The chemical problem here is a groove lined with very different kinds of surface. The target is glutathione-specific gamma-glutamylcyclotransferase from Rhodobacterales, or possibly one domain of it, an enzyme of glutathione breakdown. Its site carries a cluster of positive charge (R41, R70, R74, R158, R161), acidic residues among them (E73, E75), aromatic walls (Y9, F45, Y78, Y100), and a loop from P157 to Q163 that offers proline surfaces and exposed backbone. A binder has to answer charge with charge, satisfy the polar backbone, and still bury enough greasy surface to hold on.

Every structure and every outcome below is computed; no laboratory measurement of binding supports any of them.

Target sequence: MSNQFVFGYGSLVNTSSHNFDDVSNARLVGWRRVWQRTNLRNFSFLSVHKSDDFSIDGVIARVPDGHWNRLDEREAGYDRIIGSTMVEHTSPRADTISFYQIPDHNLDSIKKCPILLSYLDVVLMGFLQRFGEQGFSNFFETTDQWECSIFYDRNNPRYPRAQKYESSFYSAVDNAIIDSEITLCR

The starting binder is a 63-residue miniprotein.

Starting binder sequence: LEEYIKKLSKESQIEMMEEMEKNNPVVKAFLSQKDGAEGFTKEELIDFLRKNGLVEVLFIPLI

In its modelled complex, the binder's helix 2 faces the charged patch: E15 forms a salt bridge with the target's R70, E19 does so with R74 and R161, and S12 hydrogen-bonds to E73. The binder's C-terminal tail runs into the groove, where the backbone of I63 pairs with that of the target's Y9 and G10 while its side chain sits among Y9, E75, Y78 and Y100. Between these regions, E56 on helix 5 meets R41, N42 and F43, and Y4 on helix 1 rests against L40 and A76. Each step below changes one binder residue and is compared with the parent sequence, meaning the best design so far.

The first step makes the edit N24F, in the loop just after helix 2. It is predicted to stabilize the complex, and F24 joins the parent sequence. N24 has no lasting contact with the target, whereas F24 lies against R158 and P160. The likely reason is size and character: a large aromatic ring can cover the nonpolar surface of a proline and the flat face of an arginine, which a short polar side chain leaves open.

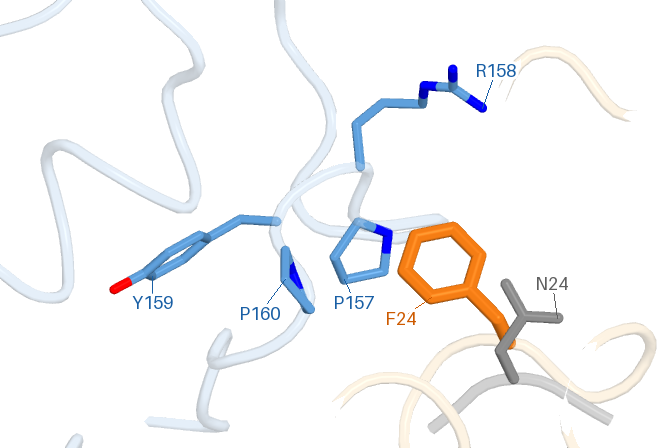
Close-up of N24F, with the old side chain in gray, the new one in orange, and the target's P157, R158, Y159 and P160 in blue. Here and below, any dashes link polar atoms that lie close in one sampled model; some don't hold up in repeat predictions, and the text doesn't count them.

Next comes N23Y, one residue earlier, at the end of helix 2. This edit is predicted to destabilize the complex, so the parent sequence keeps N23. The side chain of N23 hydrogen-bonds to the backbone of the target's P160 and A162; Y23 lies against P160 and R161 instead, and those hydrogen bonds go. Neighboring F24 also loses R158, and E15 loses its salt bridge with R74. Probably the ring's added surface does not repay the lost polar contacts.

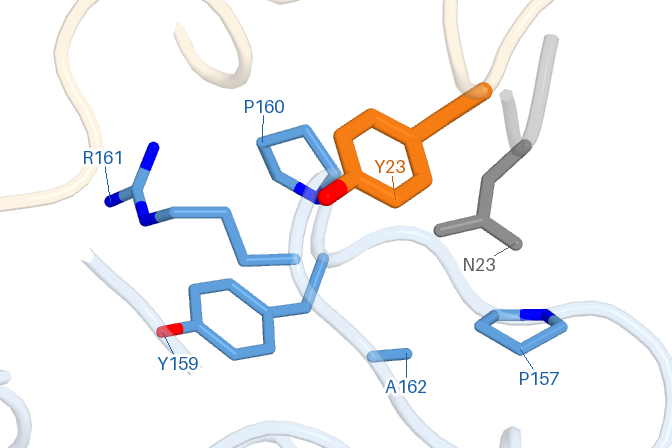
Close-up of N23Y, with the target's P157, Y159, P160, R161 and A162.

The edit M20S shortens a side chain on helix 2. The complex is predicted to be destabilized, and M20 stays. In the parent sequence M20 lies against the target's P160; S20 hardly reaches it. Serine is small and polar, so a loss of nonpolar contact is the simplest explanation, although contacts around G53 and E56 shift as well.

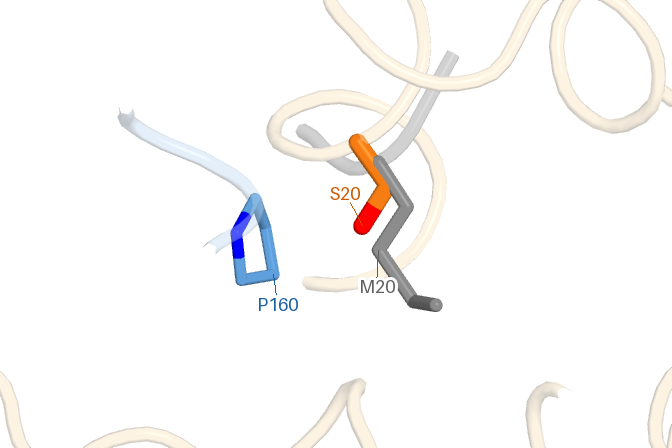
Close-up of M20S, with the target's P160.

In the step after that, L8F enlarges a residue in the loop between helices 1 and 2. It, too, is predicted to destabilize the complex and is not kept. Both L8 and F8 sit against the target's E73, so the local contact does not explain the result. Elsewhere E15 loses its salt bridge with R74, while E56 gives up R41 and the backbone of N42 for a salt bridge with R158. The larger ring may be harder to accommodate, but that is only a guess.

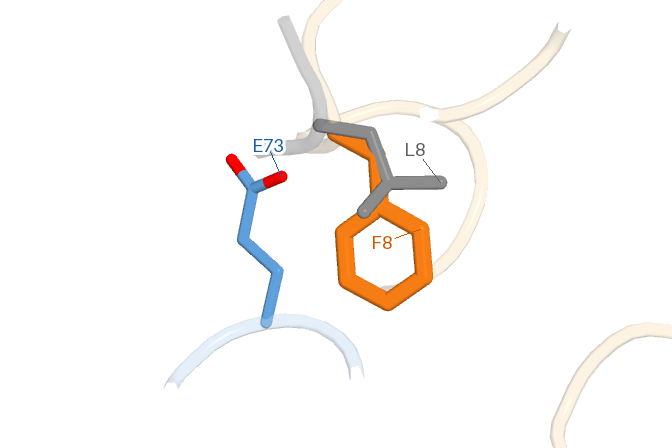
Close-up of L8F, with the target's E73.

Y4H swaps one aromatic ring for another on helix 1. It is predicted to leave the stability of the complex about unchanged, and Y4 is retained. Both side chains rest against the target's L40 and A76. Since histidine is also a flat ring, it can plausibly do much the same job here.

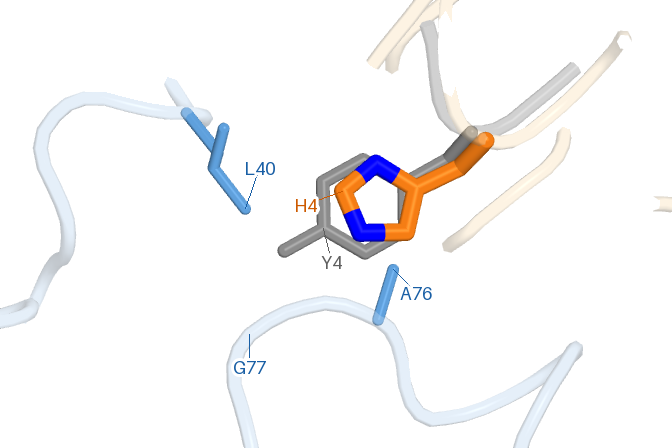
Close-up of Y4H, with the target's L40, A76 and G77.

With E56M, a charged residue on helix 5 becomes a nonpolar one of similar length. The prediction is a destabilized complex, so E56 remains. E56 touches R41, N42 and F43 and its side chain hydrogen-bonds to the backbone of N42 and F43. M56 still lies along L40, R41 and N42, but it cannot make those hydrogen bonds. Backbone hydrogen bonds from G53 to R158 and from I60 to R161 disappear too. Nonpolar contact alone, it seems, is not enough at this position.

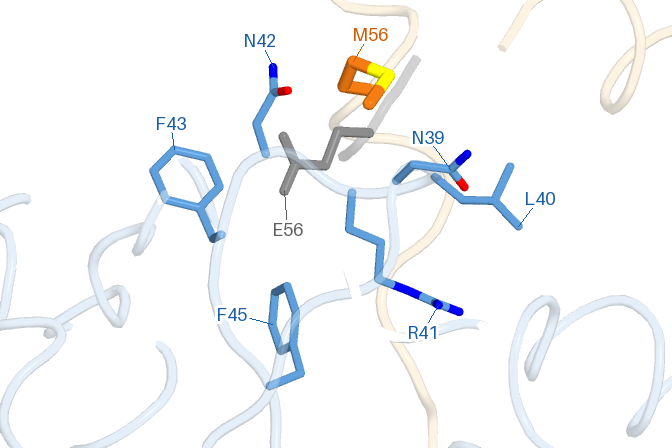
Close-up of E56M, with the target's N39, L40, R41, N42, F43 and F45.

The edit Y4L returns to helix 1 and replaces the ring with a branched aliphatic chain. It is predicted to destabilize the complex, and the parent sequence is unchanged. L4 keeps the target's L40 but loses A76, which both tyrosine and histidine reach. That suggests a flat ring spans this patch better than leucine does. Contacts from E56 and P61 also drop out, so the local loss may not be the whole story.

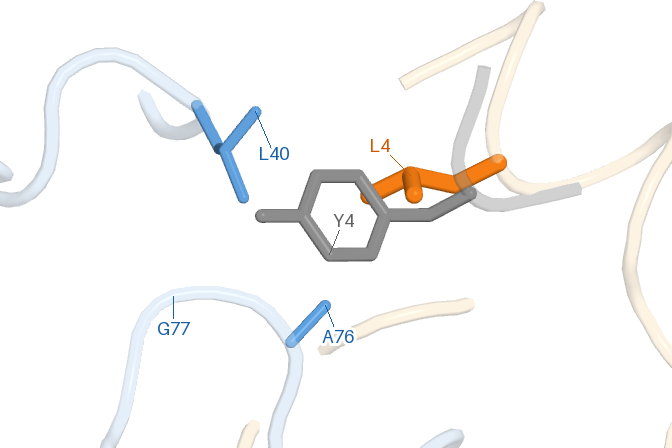
Close-up of Y4L, with the target's L40, A76 and G77.

F24V trims the aromatic ring introduced in the first step. Here the complex is predicted to be strongly destabilized, and F24 stays. V24 has no lasting contact with the target, while F24 covers R158 and P160. Valine is nonpolar but small, so reach appears to matter as well as greasiness. E56 now forms a salt bridge with R158, yet this gain does not rescue the prediction.

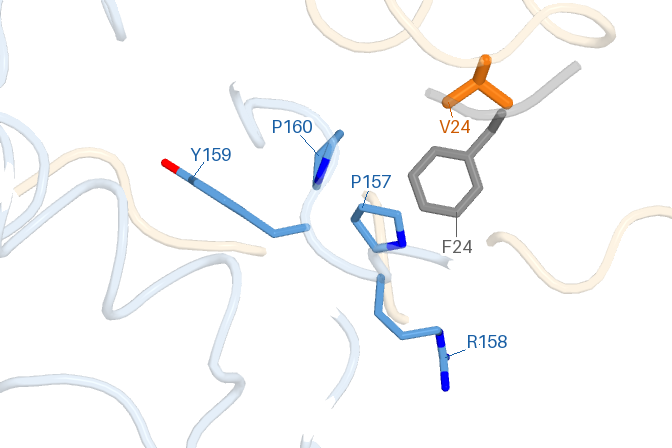
Close-up of F24V, with the target's P157, R158, Y159 and P160.

The next edit, Q13V, falls on helix 2 at a residue that does not touch the target. It is predicted to stabilize the complex, and V13 enters the parent sequence beside F24. Neither Q13 nor V13 makes a lasting contact, and several contacts elsewhere are lost: E15 with R74, M20 with P160, and the G53 backbone with R158. The interface therefore does not explain the gain. An effect on the binder's own fold is possible, but the contacts cannot show it.

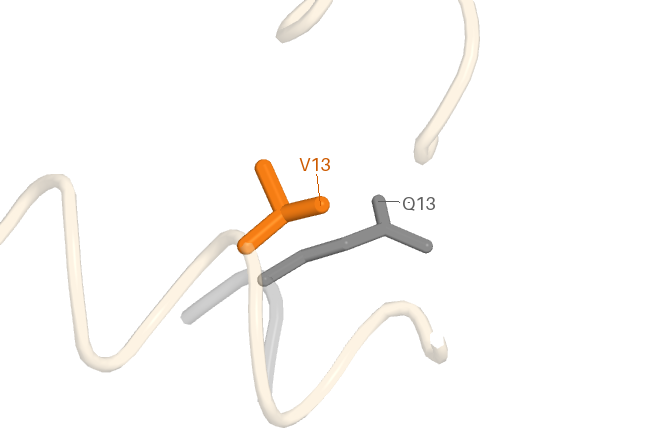
Close-up of Q13V, where no target residue is close enough to be drawn.

N23Y is now tried again, this time with V13 present. The complex is predicted to be strongly destabilized, a larger penalty than before, and N23 is kept. The exchange is the same: N23's hydrogen bonds to the backbone of the target's P160 and A162 give way to contact with P160 and R161. F24 again loses R158. The repeat supports the view that this position needs a small polar group more than a ring.

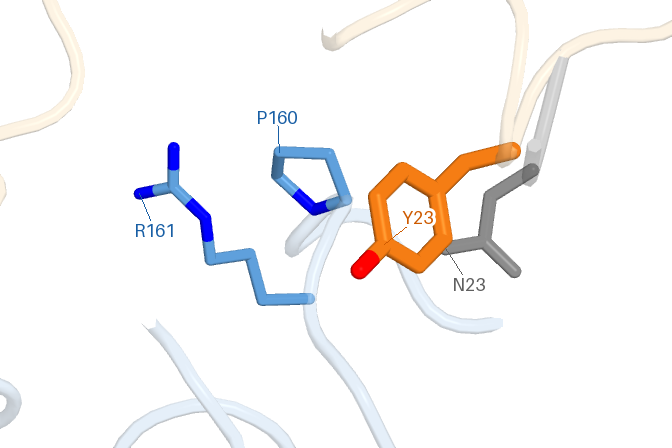
Close-up of N23Y on the newer parent sequence, with the old binder laid onto the new pose and the target's P160 and R161 shown.

M20I revisits the middle of the same helix with a branched nonpolar side chain. It is predicted to destabilize the complex strongly, so M20 remains. This result runs against the contacts: M20 only grazes the target's P160 in this parent sequence, while I20 rests firmly against it. Nothing else in the interface accounts for the loss, so the cause stays open.

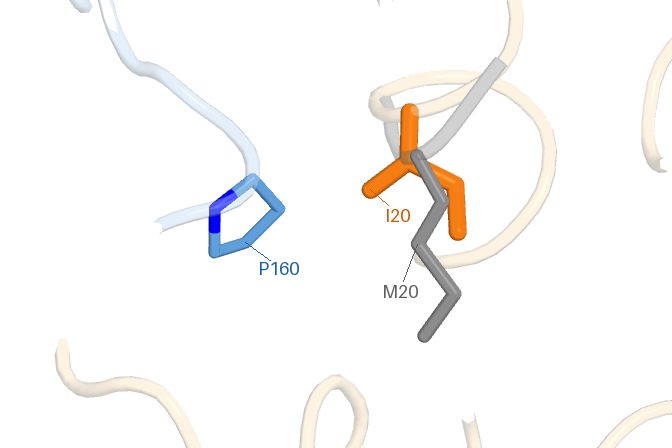
Close-up of M20I, with the target's P160.

The edit E56K reverses the charge on helix 5, beside the target's R41. It is predicted to stabilize the complex, and K56 joins F24 and V13 in the parent sequence. E56 touches N42 and hydrogen-bonds to both its side chain and its backbone. K56 instead hydrogen-bonds to the backbone of N39 and lies along L40 and R41. Placing a positive charge near an arginine looks unpromising, but lysine's long aliphatic stretch can cover nonpolar surface while its charged end still hydrogen-bonds. Methionine offers only the first of these, which may be why it fares worse.

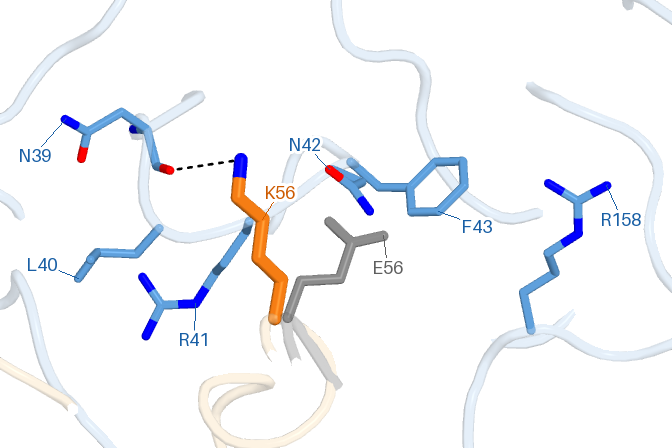
Close-up of E56K, with the target's N39, L40, R41, N42, F43 and R158.

K22R is a conservative edit near the end of helix 2. The complex is predicted to be about as stable as before, and K22 is kept. K22's side chain hydrogen-bonds to the backbone of A162; R22 makes only faint contact with R161, A162 and Q163. The positive charge is preserved, and the lost hydrogen bond seems to carry little weight in the prediction.

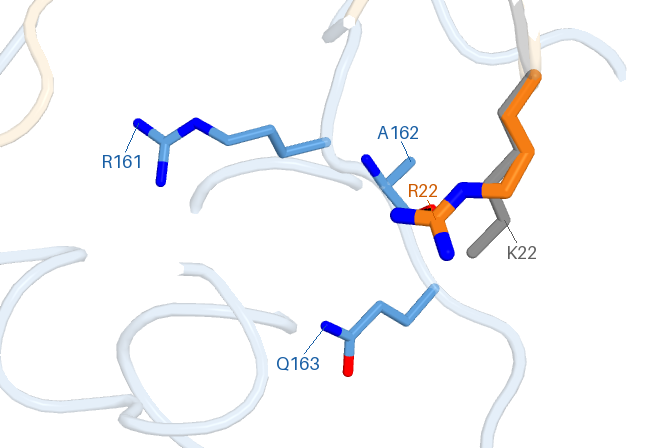
Close-up of K22R, with the target's R161, A162 and Q163.

N23A strips the polar group from residue 23. The edit is predicted to destabilize the complex, and it is dropped. N23 sits against P157 and hydrogen-bonds to the backbone of P160 and A162, whereas A23 only rests against P160. Alanine is small but cannot hydrogen-bond through its side chain, so the polar group itself is probably what matters. K22 also loses its hydrogen bond to A162.

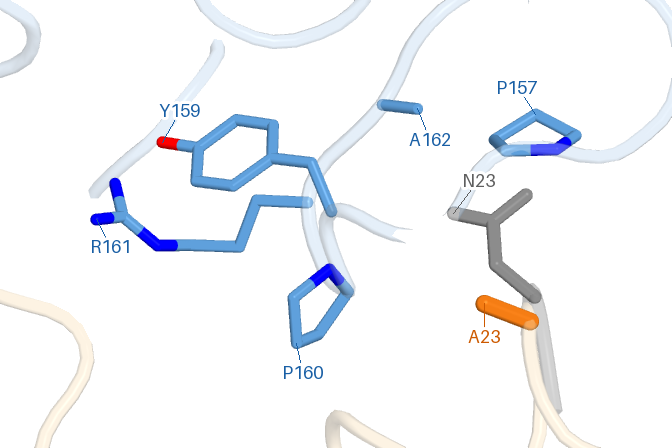
Close-up of N23A, with the target's P157, Y159, P160, R161 and A162.

P61G removes a ring from the C-terminal tail. It is predicted to make almost no difference, and P61 is retained. P61 lies against the target's R41, F45 and Y78, and G61 gives up all of that surface. What both share is a hydrogen bond from the binder's backbone to R161, which may help explain why the prediction holds steady.

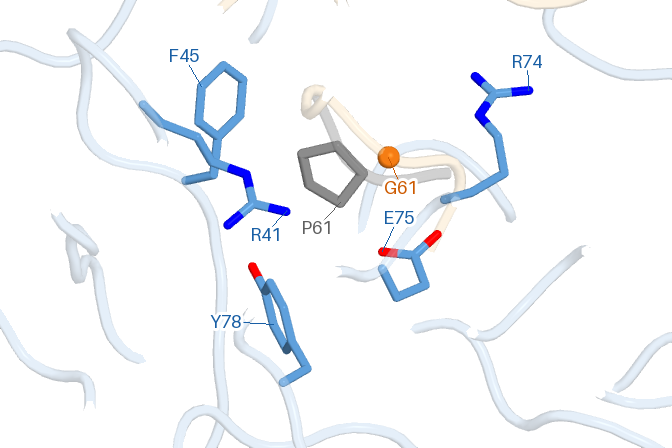
Close-up of P61G, with the target's R41, F45, R74, E75 and Y78.

L58W puts a much larger side chain on helix 5, at another residue that does not touch the target. The complex is predicted to be strongly destabilized, and L58 stays. Neither L58 nor W58 has a lasting target contact, but K22 loses its hydrogen bond to A162 and N23 loses P157. One possible reading is that the bulk disturbs the binder itself, and the interface suffers indirectly.

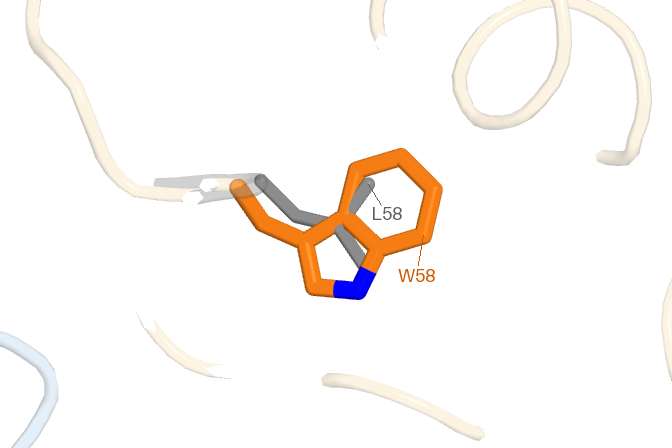
Close-up of L58W, where no target residue is close enough to be drawn.

The best design overall is therefore the starting binder with N24F, Q13V and E56K. Together these edits are predicted to stabilize the complex by a large margin over the start, and its modelled interface is a confident one.

Best binder sequence: LEEYIKKLSKESVIEMMEEMEKNFPVVKAFLSQKDGAEGFTKEELIDFLRKNGLVKVLFIPLI

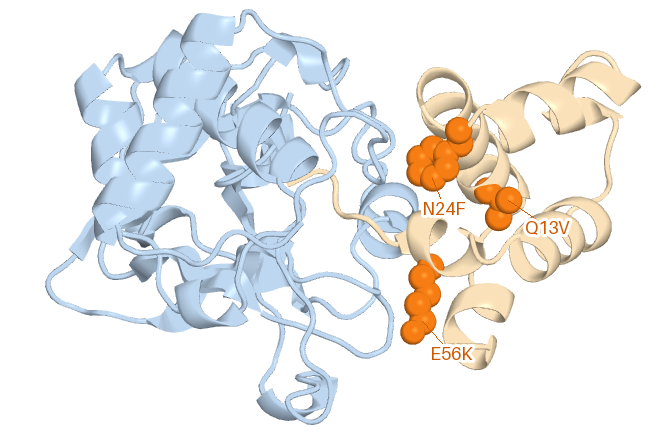
The whole final complex, with the target in pale blue, the binder in pale orange, and the side chains that differ from the start as orange spheres.

What does this target want from a binder? Along the loop from P157 to A162, the predictions favor a large aromatic side chain at position 24, where both asparagine and valine fail to make contact. Right beside it, position 23 favors asparagine, whose side chain can hydrogen-bond to exposed backbone; tyrosine and alanine both lose those bonds and both fare worse. Position 20 favors methionine over serine and isoleucine, though contacts explain only the serine result.

Near L40 and R41, position 56 favors a long side chain that also hydrogen-bonds. Lysine does best, glutamate next, and methionine falls behind. At position 4, a flat ring is favored over leucine. Position 8 favors leucine over phenylalanine, for reasons that remain unclear. Positions 22 and 61 tolerate the changes tried.

The acidic residues E15 and E19 facing the arginines, S9 and S12 at E73, and the tail through I63 persist in the best design. They suit the chemistry of the site, but no edit tests them directly, so keeping them is a sensible default and not a demonstrated need.

Things to avoid are trading backbone hydrogen bonds for bulk at position 23, shortening the side chain at position 24, and crowding position 58. Positions away from the interface deserve attention too, since V13 helps and W58 hurts in the predictions without either touching the target. A contact list is a guide to the chemistry, not a verdict on the design.